Side-chain replacements in a minibinder against a DUF3010 domain-containing protein

The binder covered a surface formed by two parts of the target, a DUF3010 domain-containing protein from Gammaproteobacteria. One was a strand near the N-terminus, where an aspartate lay among hydrophobic residues, and the other was a largely nonpolar loop with an adjoining helix near the C-terminus. All structures and outcomes reported here were computed, not measured.

Target sequence: MKICAVELRSNEAVICLLTKSNGLFDLPECRAQKFIMQDSMDNEQMRNFQQTFKKLLDDYQIDRVVIRTRETRGKFAGSAIGFKLEAAIQLIDGVEVDFITSQEIKQKLKRNPLAIEFRATGLRQFQEAAFMTGYAYLGK

Starting binder sequence: MSAAQREYIARFDELERQYESGEIPAEVFKRRFALQGYGGLNPADPEDRAVIEEMMRRFEAAQ

The 63-residue binder initially made most of its contacts through helix 2. Its R31 and R32 formed salt bridges with target D26, its A34 lay against target I116, and its L35 rested on target F25, D26, L27 and F131. In the following binder loop, the backbones of Y38 and G39 hydrogen-bonded to target N112. Each mutant was made from, and compared with, the best design up to that point, termed the baseline. All replacements were in the binder.

1. F33L replaced a helix 2 phenylalanine that had no persistent contact with the target. The mutant scored below the starting design, which remained the baseline. It could not be placed reliably on the target, so no contacts were available to explain the decline.

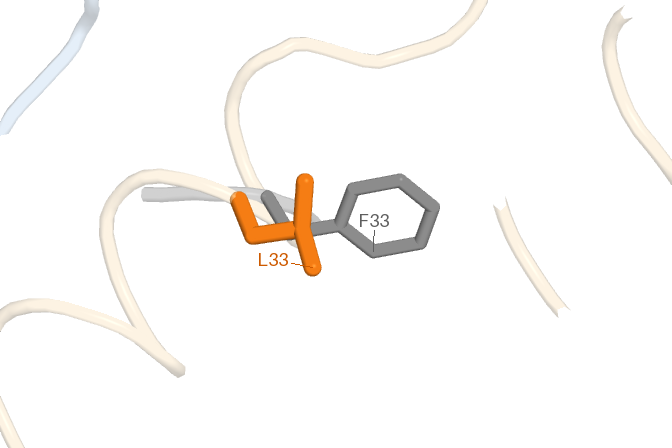
The F33L site, with the old side chain in gray and the new one in orange; target residues, blue in close-ups, are too distant to appear here. Dashes in these pictures mark polar contacts in a single prediction; the discussion ignores those that don't recur across predictions.

2. L15I in helix 1 was combined with G39A in the loop. L15 had made no stable target contact, while G39 had bonded to target N112 through its backbone. The pair was superior by the score and became the baseline. I15 lay against target L24, and A39 kept the backbone bond while also packing against N112. Binder Q36 gained contact with target L24 and a hydrogen bond to the target F25 backbone, binder R31 bonded to the target L27 backbone, and binder R11 left target G23. A closer fit along the strand probably helped, although neither replacement was tested alone.

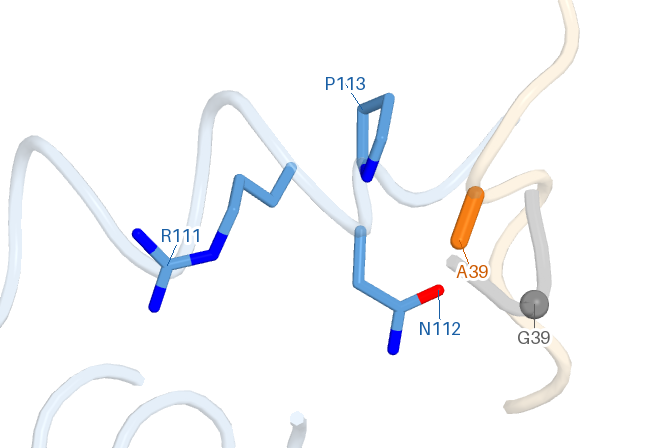
G39A beside target R111, N112 and P113.

3. F33L was made again, now with I15 and A39 present and with F33 still lacking a lasting target contact. This mutant scored far above the baseline and was carried forward. L33 did not engage the target either, but the binder's Y38 backbone regained its bond to target N112, and its G37 backbone lost one to target Y135. The smaller side chain may have changed how helix 2 and the loop settled. Comparison with mutant 1 showed that the same replacement could have opposite effects in different backgrounds.

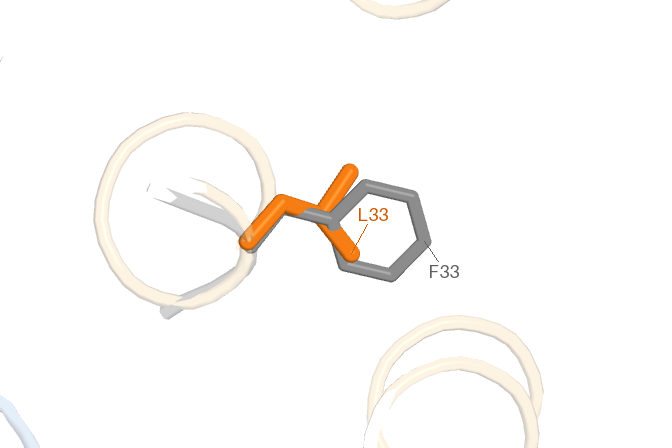
F33L, with no target residue near enough to be drawn.

4. K30R exchanged one basic residue for another at a helix 2 position with no regular target contact. By the model, the mutant was far less likely to bind, and it was discarded. No dependable bound arrangement emerged. Preserving the charge was evidently insufficient, but the contacts did not reveal why.

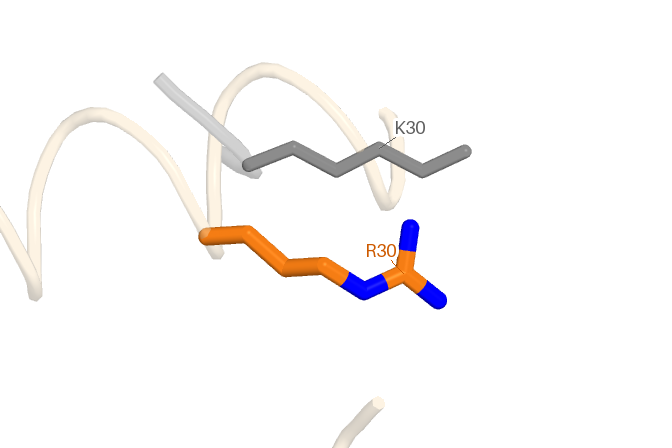
K30R, with no target residue within drawing distance.

5. M56I and F59Y altered helix 3, where M56 had touched target A115 and I116, and F59 had touched I116. The mutant was expected to be a stronger binder, and both replacements were kept. The new side chains had the same partners as the old. Isoleucine may have presented a less flexible surface to this nonpolar patch, while tyrosine retained the ring and added a hydroxyl compatible with solvent. Their contributions could not be separated.

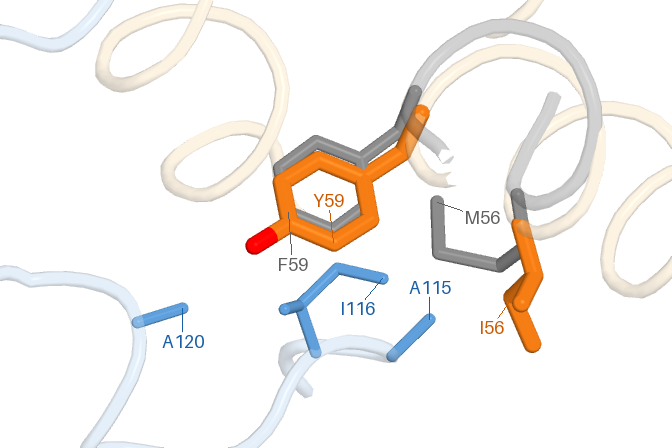
M56I and F59Y with target A115, I116 and A120.

6. Q18T in helix 1 was paired with A39P. Q18 had only grazed target L24, whereas A39 had packed against target N112 and bonded to it through the backbone. The result was far inferior by the score and was not retained. T18 made no steady contact, and P39 touched N112 without the hydrogen bond. Binder Y38 also lost its bond to N112, and binder I56 parted from target I116. Proline lacks an amide hydrogen and restricts the backbone, which could explain the disturbed loop, though Q18T may have contributed.

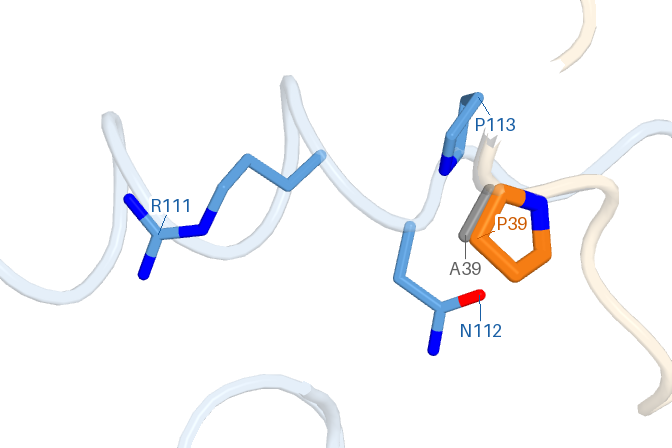
A39P near target R111, N112 and P113.

7. Y38I replaced a loop tyrosine that lay across target P113, L114 and A115 and bonded through its backbone to N112 and P113. The mutant scored below the baseline, so tyrosine stayed. I38 preserved the backbone bonds but packed only against P113, and binder Q36 lost its hold on target L24 and F25. The shorter, branched side chain apparently could not cover as much of the target loop as the ring.

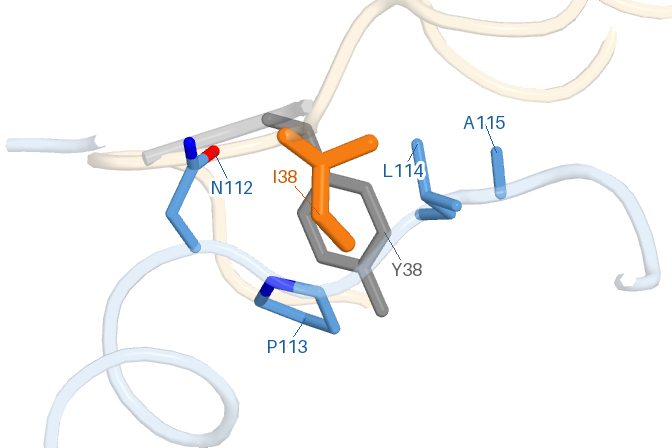
Y38I alongside target N112, P113, L114 and A115.

8. Q18L and Y38L placed leucines where Q18 had brushed target L24 and where Y38 had spanned target N112 to A115. A much weaker binder was predicted, and the baseline stood. The model found no convincing placement for this mutant. Loss of the ring at position 38 was a plausible cause, as in mutant 7, but its effect was confounded with that of Q18L.

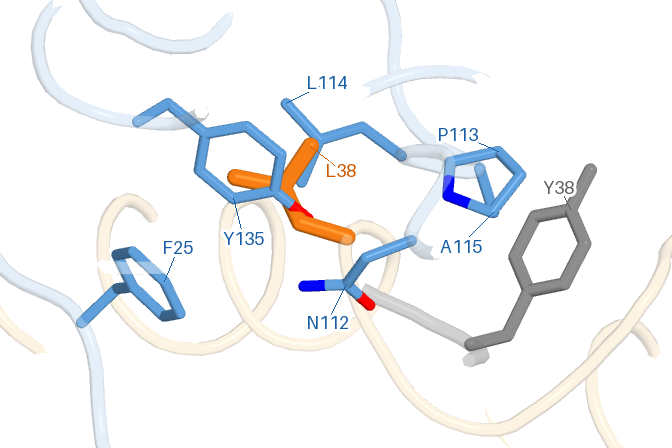
Y38L, overlaid on the baseline's pose, with target F25, N112 to A115 and Y135.

9. Q36W enlarged a loop residue that touched target L24 and bonded to the F25 backbone, while Y59V shortened a residue resting on target I116. Together they scored far below the baseline and were dropped. The bound geometry was uncertain. Removal of the glutamine amide, a good partner for an exposed strand backbone, and reduced reach toward I116 were both possible causes.

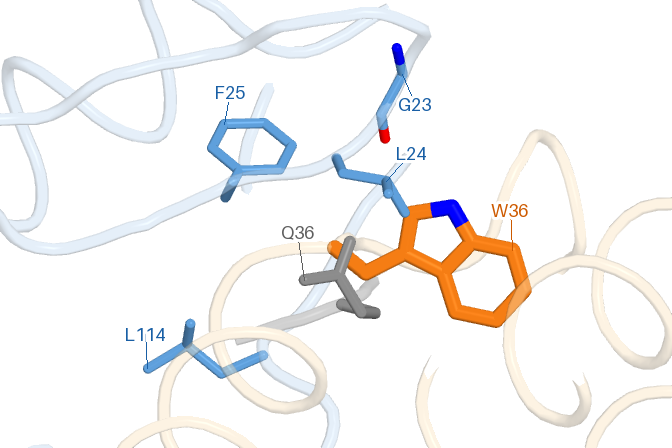
Q36W with target G23, L24, F25 and L114.

10. G37N and Y59L replaced a loop glycine that skimmed target N112, P113, L114 and Y135, and the tyrosine against target I116. The model rated this mutant less likely to bind, and it was set aside. N37 packed against N112, P113 and Y135 and hydrogen-bonded to Y135, as did the binder's L35 backbone. However, L59 scarcely reached I116, binder Q36 lost its bond to target F25, and binder Y38 lost its bond to N112 and its contact with L114. The added interactions seemingly did not compensate for those given up.

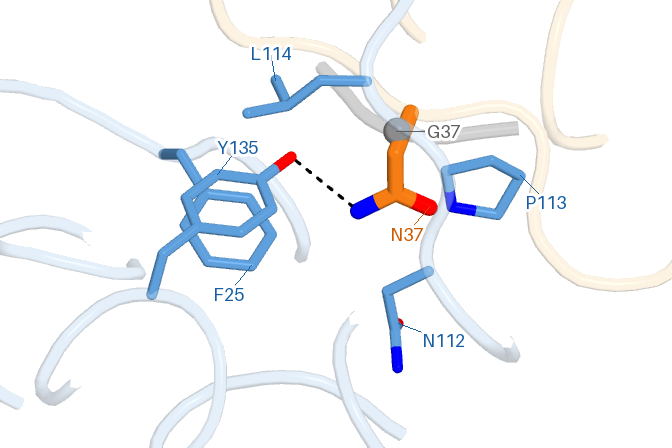
G37N among target F25, N112, P113, L114 and Y135.

11. I56F and Y59F introduced phenylalanines in helix 3, where I56 had met target A115 and I116, and Y59 had met I116. By the score, the mutant was far inferior, leaving the baseline unchanged. Its position on the target was unresolved. Because earlier baselines had accommodated F59, crowding by a ring at position 56 was the likelier explanation, although I56F was not isolated.

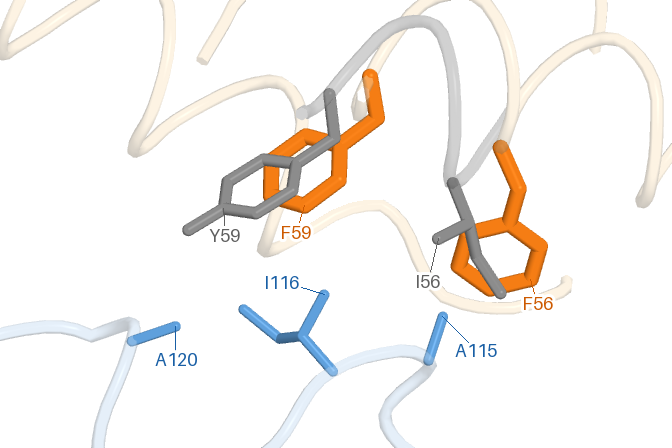
I56F and Y59F near target A115, I116 and A120.

12. Q18I alone replaced the helix 1 glutamine that lightly touched target L24. The mutant was expected to be a far weaker binder and was not kept. I18 had no lasting target contact. The binder's L35 backbone gained a bond to target Y135, but its Q36 lost the bond to target F25 and its I56 left target I116. A branched, nonpolar residue here may have shifted the binder's helices, which suggested that position 18 could also have mattered in mutants 6 and 8.

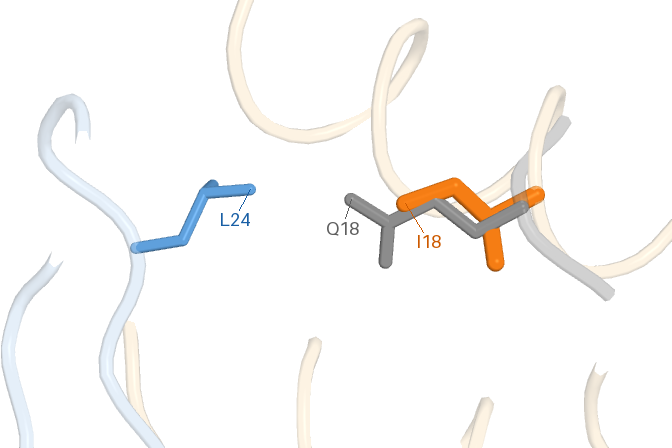
Q18I next to target L24.

13. A39F put a large ring in place of the alanine that packed against and bonded to target N112. It scored far below the baseline, and alanine was retained. No reliable complex was obtained. Since glycine and alanine had both been accommodated, the site probably lacked room for phenylalanine.

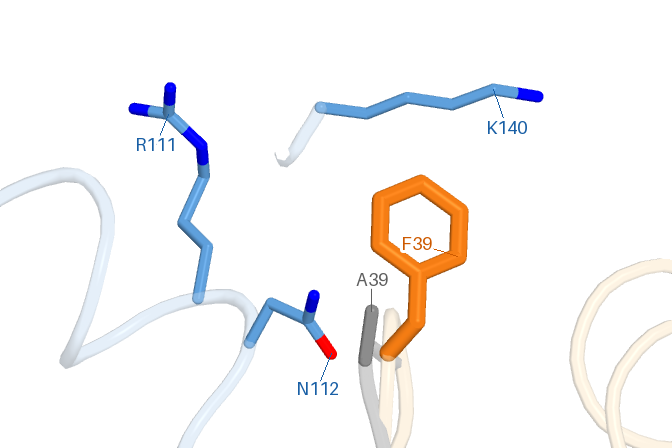
A39F with target R111, N112 and K140.

14. A34F and A39N replaced the alanines lying against target I116 and N112, respectively. Binding was much less likely by the model, and neither replacement was adopted. The mutant had no well-defined placement. Either larger side chain might have prevented the close approach that a methyl group allowed.

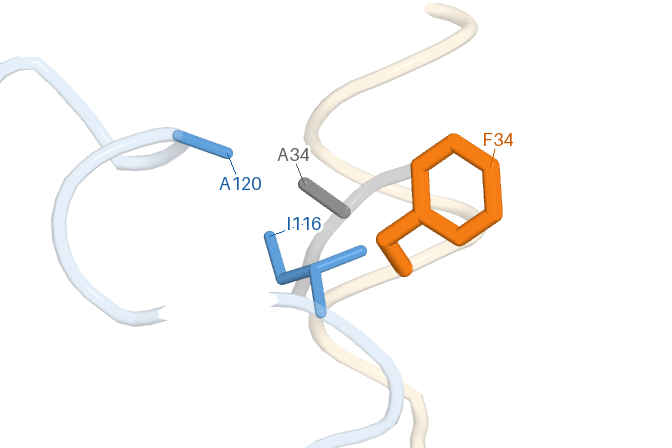
A34F beside target I116 and A120.

15. A34S added a hydroxyl to the residue facing target I116, and Q36F replaced the glutamine that engaged target L24 and the F25 backbone. The combination proved far inferior by the score and was discarded. Its contacts could not be assigned with confidence. Serine may have suited the nonpolar I116 poorly, and an aromatic residue at position 36, as in mutant 9, removed the amide that bonded to the strand.

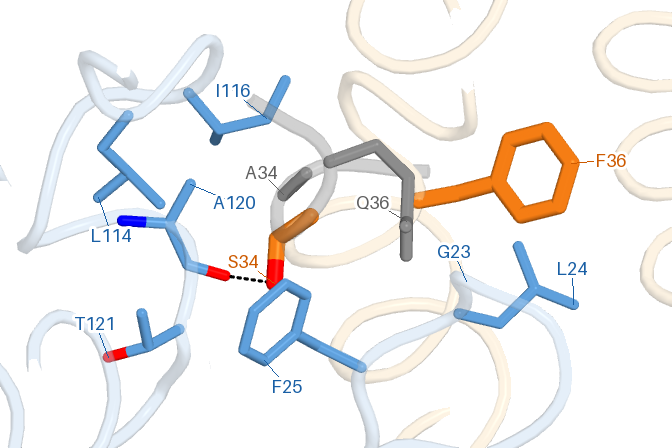
Q36F and A34S with target residues including L24, F25, L114 and I116.

16. A34I and G37L added aliphatic bulk where A34 had met target I116 and where G37 had lain at the edge of target N112, P113, L114 and Y135. The mutant scored far below the baseline and was not taken forward. The model did not settle on a bound arrangement. Crowding at either site, or loss of glycine's backbone freedom in the loop, could have been responsible.

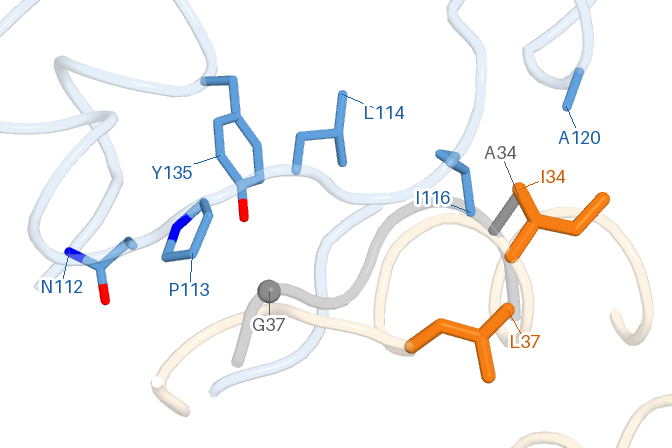
A34I and G37L with target N112, P113, L114, I116, A120 and Y135.

The best design overall was mutant 5, which carried L15I, F33L, G39A, M56I and F59Y. It scored far above the starting design, and its interface was predicted with confidence.

Final binder sequence: MSAAQREYIARFDEIERQYESGEIPAEVFKRRLALQGYAGLNPADPEDRAVIEEMIRRYEAAQ

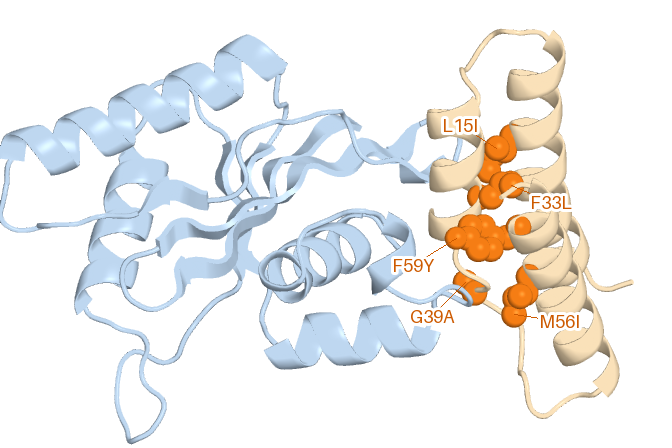
The whole final complex, with the target in pale blue, the binder in pale orange and the side chains that differ from the start as orange spheres.

Along the target strand, the predictions favored a binder with aliphatic side chains at I15, against target L24, and at L35, against target F25, L27 and nearby F131. Binder R31 and R32 paired with target D26, and the amide of binder Q36 bonded to the strand backbone. R31, R32 and L35 were never varied, so their roles were inferred from contacts alone. Along the target loop, the favored binder had small residues at A34, G37 and A39, a ring at Y38, and a backbone free to bond to target N112 and P113, with binder I56 and Y59 covering the patch at target A115 and I116.

The predictions disfavored mutants with added bulk at binder positions 34, 37 or 39, proline at 39, aromatic residues at 36 or 56, or aliphatic residues in place of the tyrosines at 38 and 59, although much of this evidence came from paired replacements. Positions with little or no target contact also mattered: Q18 and K30 were better left unchanged, and leucine at 33 was favored only once I15 and A39 were in place.